The binder covers a surface of its target, an addiction module antitoxin from Pseudomonadota, formed by two helices and the edge of a neighbouring sheet.

Target sequence: MKLAWTRRALNDLRRIADHIAADNPTAARALVEDIRPRAMNLQRFPLIGRIGGYQDTRELVVHKNYLLTYRLRGDEVQVLQVWHAAQRRR

Starting sequence of the 86-residue minibinder: QPPRAERRVSRERAERLIRRGVRRERRRAARAGASAHAHFSASELFYLAMLATSRYLEENDDEDDDNEDNDDDIVVNMEDAIAAVQ

The two are predicted to dock like this:
């Protein structure tokens, strides 16, 4: 399947990166770069995330304390949100 | 649901912004004494693409653009965009 990112998911990544970059720009880049291969696993294994509570969504841990919320639509895996586990996304 | 023209423009625009970002970073590396053809890994390109695409979407956010669930309708295939920069 193809991996796609919504506007919100990309903004989530940017906000996370900006927050970390205030103190450690190298760590901010490394985090985003580490998330990529974990998200790419969804192209071959779109069902590895646990079922979410809403709208046919699933969740995947992509880094220590970071998750994606995603859905399957046509031939695409669409990442809807990226969030920190300590910050509830309800 | 019919696709919106903005989604297609956003994908193509993201690819162009990624290419511009890579060219900019190559020029910076050359000024610091590195090769003019500095090779960026796919993960580095992903980071640059995320920054460029997010900035583009923020700057081209038309307030009151029909006021319909637009955020979930705009999707970008980041892997296709970074592959095109090779």

The target presents a hydrophobic patch of Trp5, Leu10, Leu13 and Val32, bordered by Arg7, Arg14, Arg29 and Arg36. The binder lays its second helix across this patch and pairs a short strand with the target's backbone at Trp5 and Arg7. All structures and effects described here are computed predictions, not measurements. Each design is compared with the baseline, the best design up to that point.

The first edit, Y47K, replaces a second-helix tyrosine that rests on the target's Arg29 and Val32. If it were made, binding would probably improve, and this design becomes the baseline. The lysine retains only the Val32 contact, while the binder's Glu6 gains a salt bridge to target Arg73 and a hydrogen bond to target Gln78. The benefit may come from these distant adjustments, since the local contacts do not explain it.

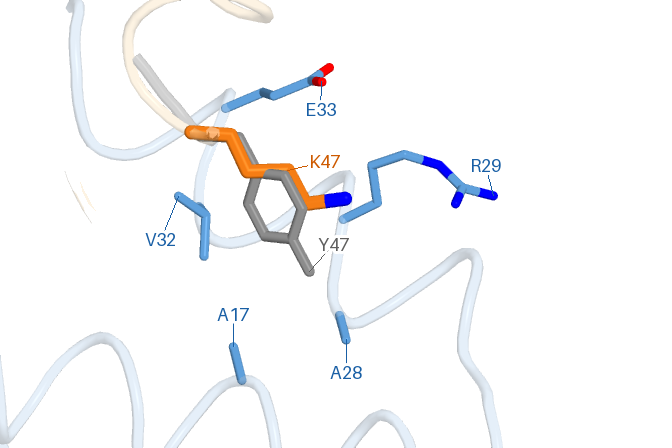
Y47K near Arg29, Val32 and Glu33, with the old side chain in gray, the new one in orange and target residues in blue. The close-ups each come from a single predicted structure, whose polar contacts are dashed; the text counts only contacts that most of the models share.

I74E alters a strand residue that lies against target Arg7 and hydrogen-bonds to its backbone. The predicted effect on binding is a large reduction. The glutamate preserves the backbone bond and forms a salt bridge with Arg7, but the binder's Glu6 loses its new partners. The charge pair may be poor compensation for isoleucine's packing and its preference for strands.

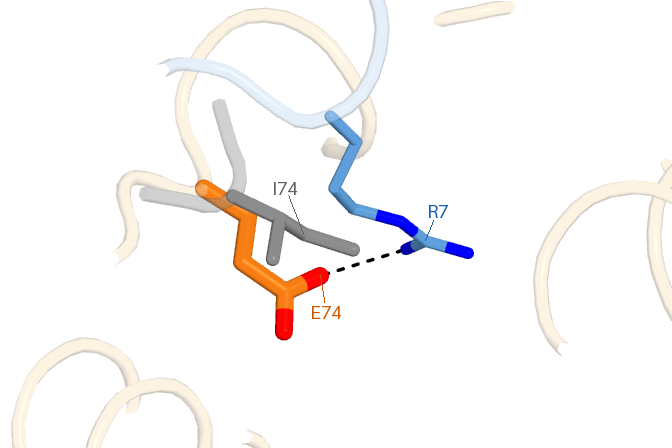
I74E beside target Arg7.

L57F enlarges a second-helix residue that also rests on target Arg7. It yields a much looser binder in the prediction. The ring still meets Arg7, but the binder's Leu51 no longer packs against target Arg14, nor its Asp61 against Arg7. With these particular neighbours, the extra bulk may disturb how the helix sits.

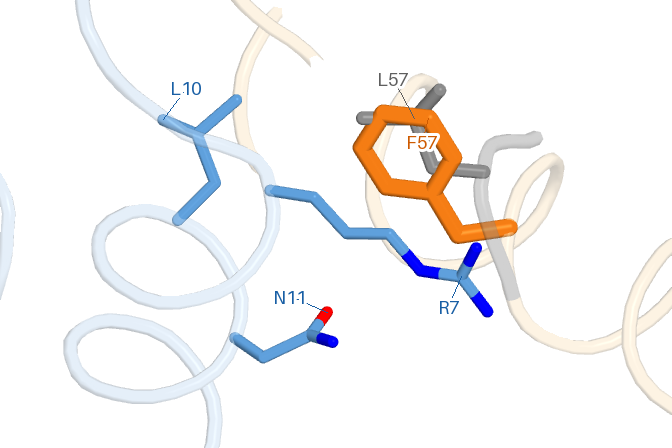
L57F with target Arg7, Leu10 and Asn11.

The next design combines N77D, M78L and E79A. Asn77 grazes the target's first strand; in the third helix, Met78 contacts target Trp5 and Leu10, and Glu79 pairs with Arg36 and lies against Met40. With these edits, the binder is expected to bind far worse, and no reliable pose emerges. Losing the salt bridge or reshaping the contact with Trp5 could be responsible, but the edits cannot be separated.

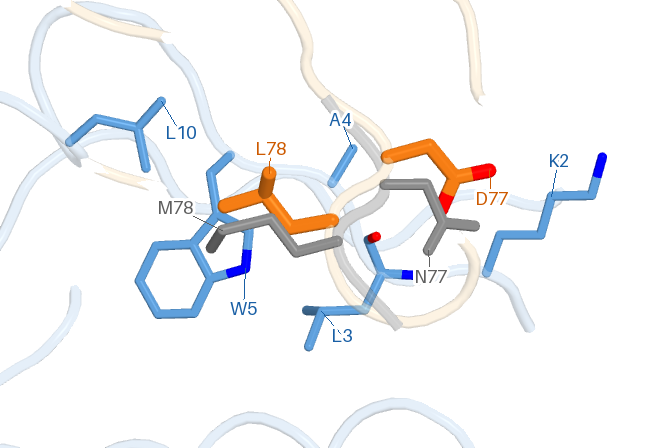
M78L and N77D near target Leu3, Ala4, Trp5 and Leu10.

M50K changes a mid-helix methionine that touches the target's Leu13, Arg14 and Val32. It severely impairs predicted binding, leaving the complex without a dependable arrangement. Lysine is similar in length, but would probably bury a charge in the hydrophobic patch, close to an arginine.

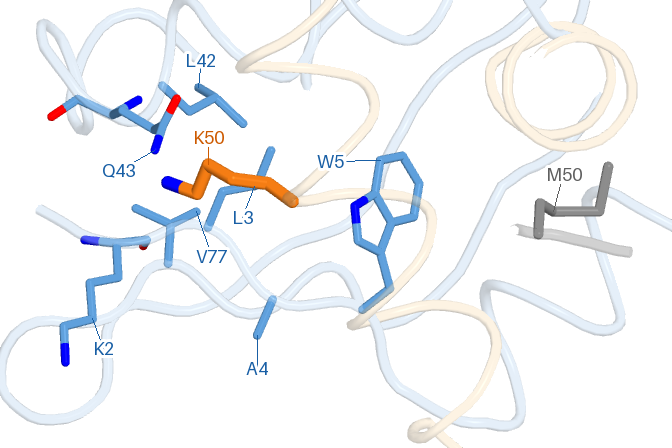
M50K laid onto the earlier design's pose, with target residues including Lys2, Leu3, Ala4 and Trp5.

E58A shortens the second-helix glutamate that forms a salt bridge with target Arg14. The sequence containing it is predicted to bind much more loosely. Alanine makes no lasting contact with the target, which suggests that an acidic group here helps hold this end of the helix in place.

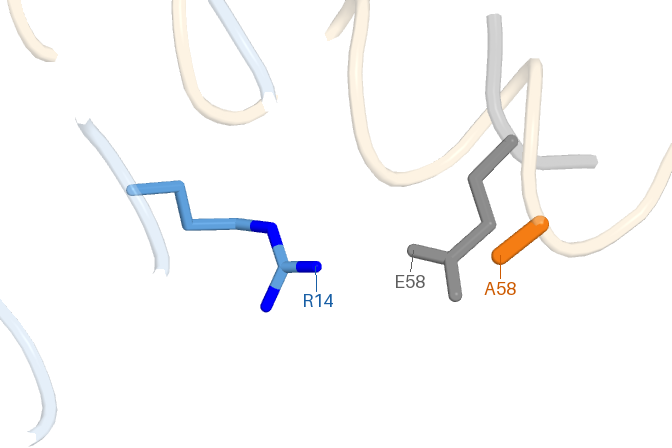
E58A opposite target Arg14.

E6Y, E44L and F46Y are introduced together. The loop residue Glu6 contacts target Arg73 and Gln78, Glu44 only brushes Glu33, and Phe46, on the second helix, sits among Trp5, Leu13, Val32 and Arg36. If these edits were made, binding would probably be badly compromised. The model cannot place the binder with confidence. A hydroxyl may suit the largely nonpolar pocket at position 46 poorly, although the other edits could also contribute.

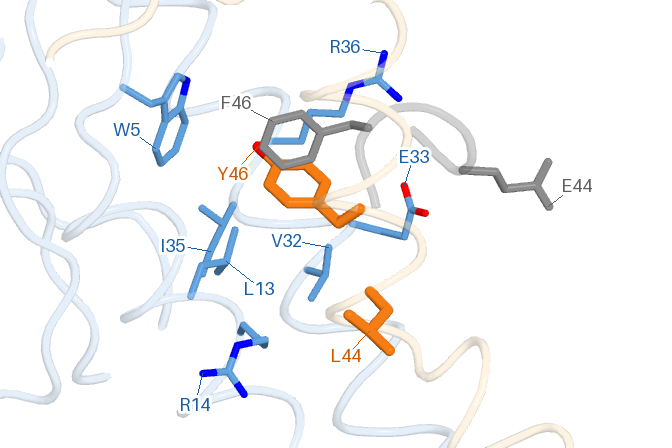
F46Y and E44L with target Trp5, Leu13, Val32, Glu33 and Arg36.

T53I, L57F and E58D fall along the second helix, where Thr53 touches target Leu10, Leu57 touches Arg7 and Glu58 pairs with Arg14. Their joint predicted effect is an improvement, and all three enter the baseline. Each new residue keeps its predecessor's partner. Isoleucine may complement Leu10 better than threonine does, while aspartate holds the salt bridge on a shorter side chain. No single edit can be credited, but the contrast with L57F alone suggests that the ring's effect depends on its neighbours.

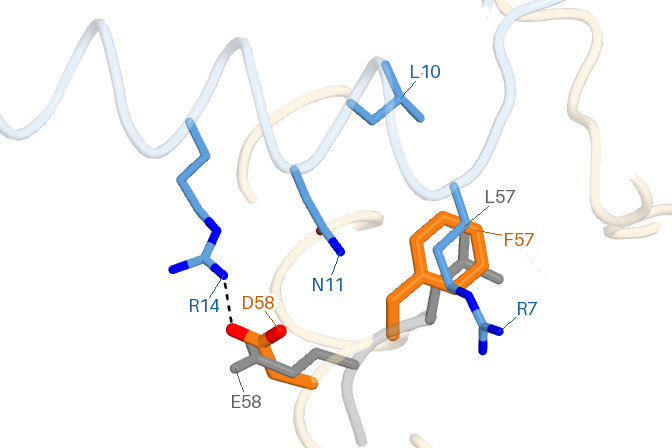
L57F and E58D with target Arg7, Leu10, Asn11 and Arg14.

E79Y replaces the third-helix glutamate that contacts target Arg36 and Met40. Applied to the baseline, it yields a far weaker predicted binder. Tyrosine spreads over the target's Leu3, Trp5, Arg36 and Met40, but the salt bridge disappears, the pose shifts and the binder's Met50 leaves Val32. The broader contact apparently does not repay the lost charge pair and the displacement.

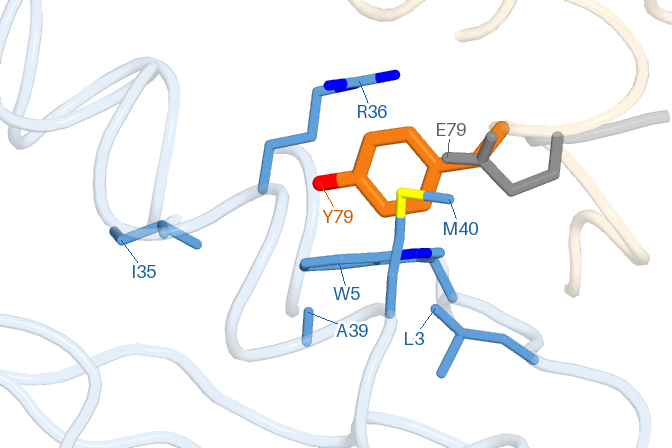
E79Y among target Leu3, Trp5, Arg36 and Met40.

A42G, F46V and D61N affect an alanine that skims target Arg36, the phenylalanine in the hydrophobic pocket and a loop aspartate paired with target Arg7. If they are made, the binder is expected to bind much worse. No trustworthy pose is found. Glycine may loosen the helix, valine may underfill the pocket and asparagine gives up a charge, so the cause remains open.

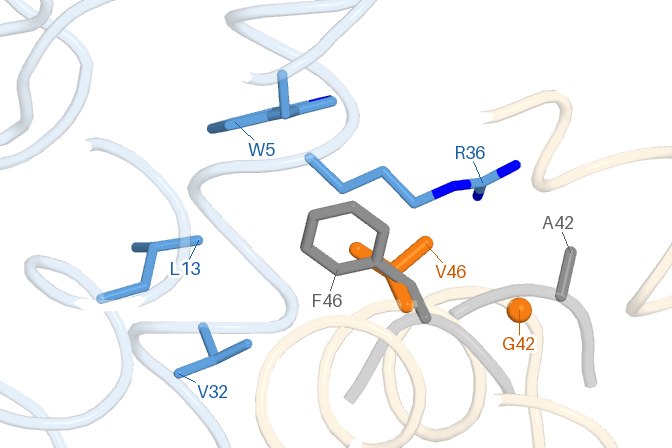
F46V and A42G laid onto the earlier design's pose, with target Trp5, Leu13, Val32 and Arg36.

R55N edits a second-helix arginine that has no consistent contact with the target. It leaves predicted binding about where it was, and the baseline stands. The asparagine gains a hydrogen bond to target Arg14 as the binder's Ser54 loses one, so the changes plausibly cancel.

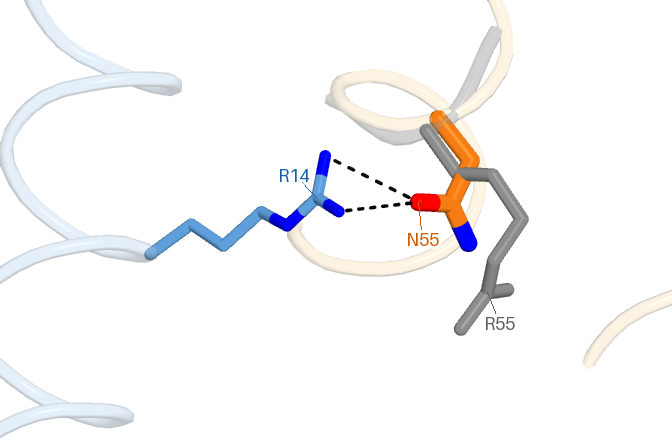
R55N next to target Arg14.

I53L exchanges the isoleucine facing target Leu10 for its isomer. This sequence is predicted to bind about as tightly as the baseline, which keeps isoleucine. Leucine makes the same contact, suggesting that the site tolerates either branching pattern.

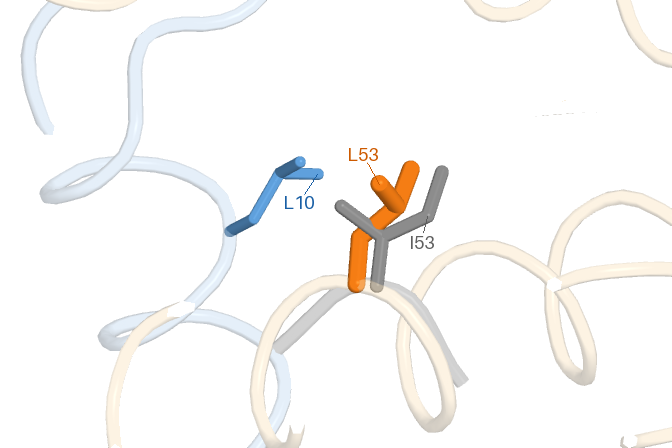
I53L against target Leu10.

L51M, F57T and V75I alter two helix residues lying against target Arg14 and Arg7, respectively, and a strand residue touching target Thr6. If they were made, binding would probably be weakened. Methionine keeps the Arg14 contact, but threonine hardly reaches Arg7 and isoleucine only grazes the target's sheet. The salt bridges from the binder's Asp58 and Asp61 also vanish, a plausible cause that cannot be assigned to one edit.

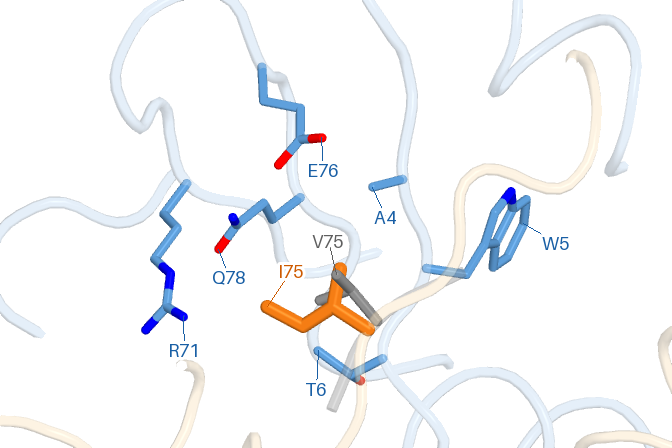
V75I near target Ala4, Trp5, Thr6 and Gln78.

R8K, S43E and R55T involve a loop arginine paired with target Glu76, a helix serine resting on target Glu33, and the largely uninvolved Arg55. Their computed effect on binding is a steep reduction. Lysine maintains its salt bridge, threonine brushes Arg14, and the new glutamate pairs with Arg36 while still lying against Glu33. Repulsion between the two glutamates is possible, but the contacts give no clear explanation.

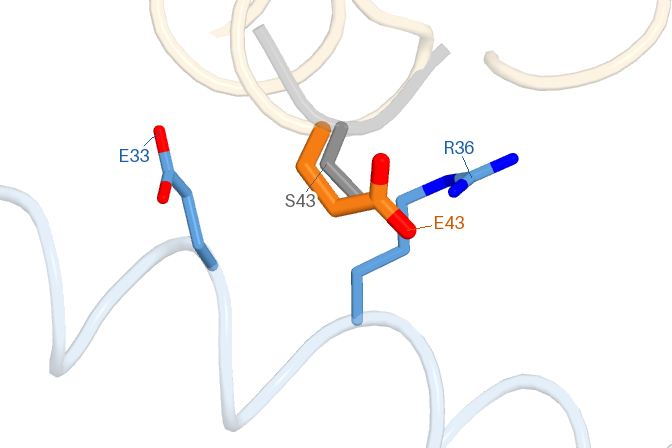
S43E with target Glu33 and Arg36.

F46L changes only the residue enclosed by the target's Trp5, Leu13, Val32 and Arg36. It yields a much looser predicted binder, with no settled pose. Because leucine is also hydrophobic, the pocket seems to require the size and flat shape of phenylalanine. Neither design carrying tyrosine or valine here gave a reliable pose either.

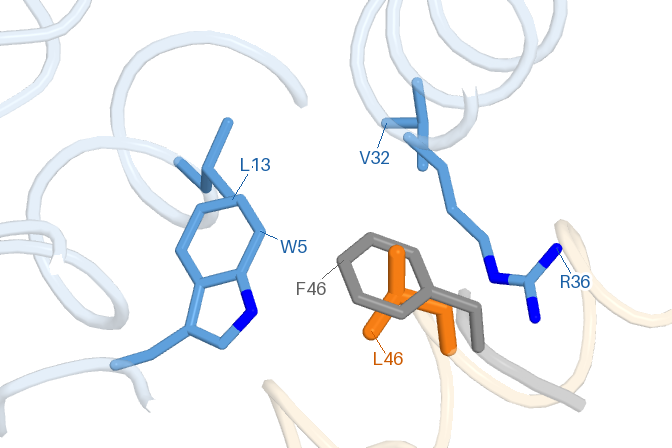
F46L amid target Trp5, Leu13, Val32 and Arg36.

S54R, D71E and N77H replace a helix serine hydrogen-bonded to target Arg14, a loop aspartate paired with target Arg7, and the asparagine that grazes the target's first strand. With them, the binder is expected to bind far worse, and its placement becomes uncertain. A bulky positive residue facing Arg14 is a likely problem, though it is not tested alone.

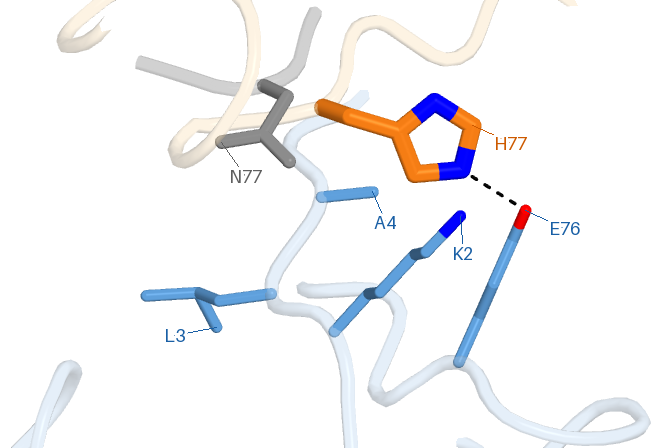
N77H near target Lys2, Leu3, Ala4 and Glu76.

K47Y, F57L and V75I restore two starting residues and enlarge the strand valine. In the baseline, Lys47 lies on target Val32 and close to the like-charged Arg29, Phe57 rests on Arg7, and Val75 touches Thr6. The combination improves predicted binding and becomes the baseline. Tyrosine packs against Arg29 and Val32 without repulsion, leucine keeps the Arg7 contact, and isoleucine lightly touches the sheet. The binder's Glu25 also gains a salt bridge to Arg29, and its Asp58 a hydrogen bond to Asn11. Relief of repulsion may help, but Y47K was favourable earlier, so any such benefit probably depends on the surrounding sequence.

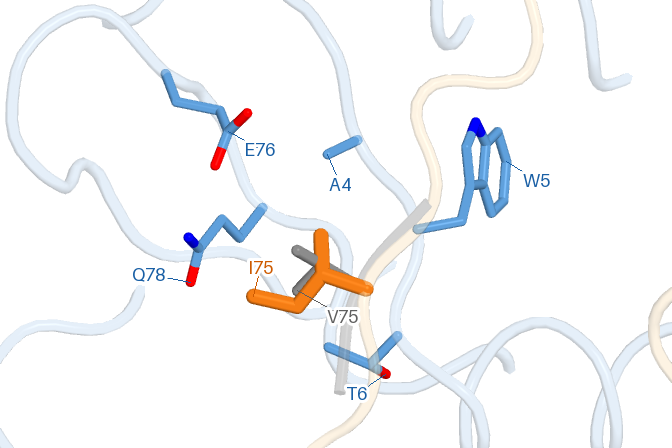
V75I alongside target Ala4, Trp5, Thr6, Glu76 and Gln78.

This design is the best overall, with a confidently modelled interface and far better predicted binding than the start. Its net edits are T53I, E58D and V75I.

Final sequence: QPPRAERRVSRERAERLIRRGVRRERRRAARAGASAHAHFSASELFYLAMLAISRYLDENDDEDDDNEDNDDDIIVNMEDAIAAVQ

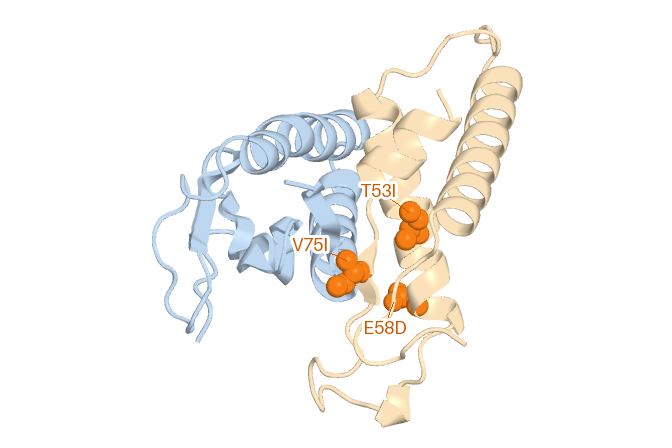
The final complex, with the target in pale blue, the binder in pale orange and side chains that differ from the start as orange spheres.

For this target, the predictions favour a hydrophobic centre bordered by acidic residues. The binder's Phe46 and Met50 cover the patch around target Leu13 and Val32, isoleucine or leucine at position 53 meets Leu10, and Met78 rests on Trp5. At the border, an acid at position 58 pairs with target Arg14 and Glu79 pairs with Arg36, while Asp61 meets Arg7 in the best design. The binder's Ile74 and Val76 supply backbone bonds to Arg7 and Trp5. Positions 47 and 57 depend on context, with tyrosine and leucine in the best combination, and position 55 accepts arginine or asparagine. The predictions argue against shrinking Phe46, placing a charge at position 50 or 74, and giving up the acids at 58 and 79, even for a side chain that touches more of the target.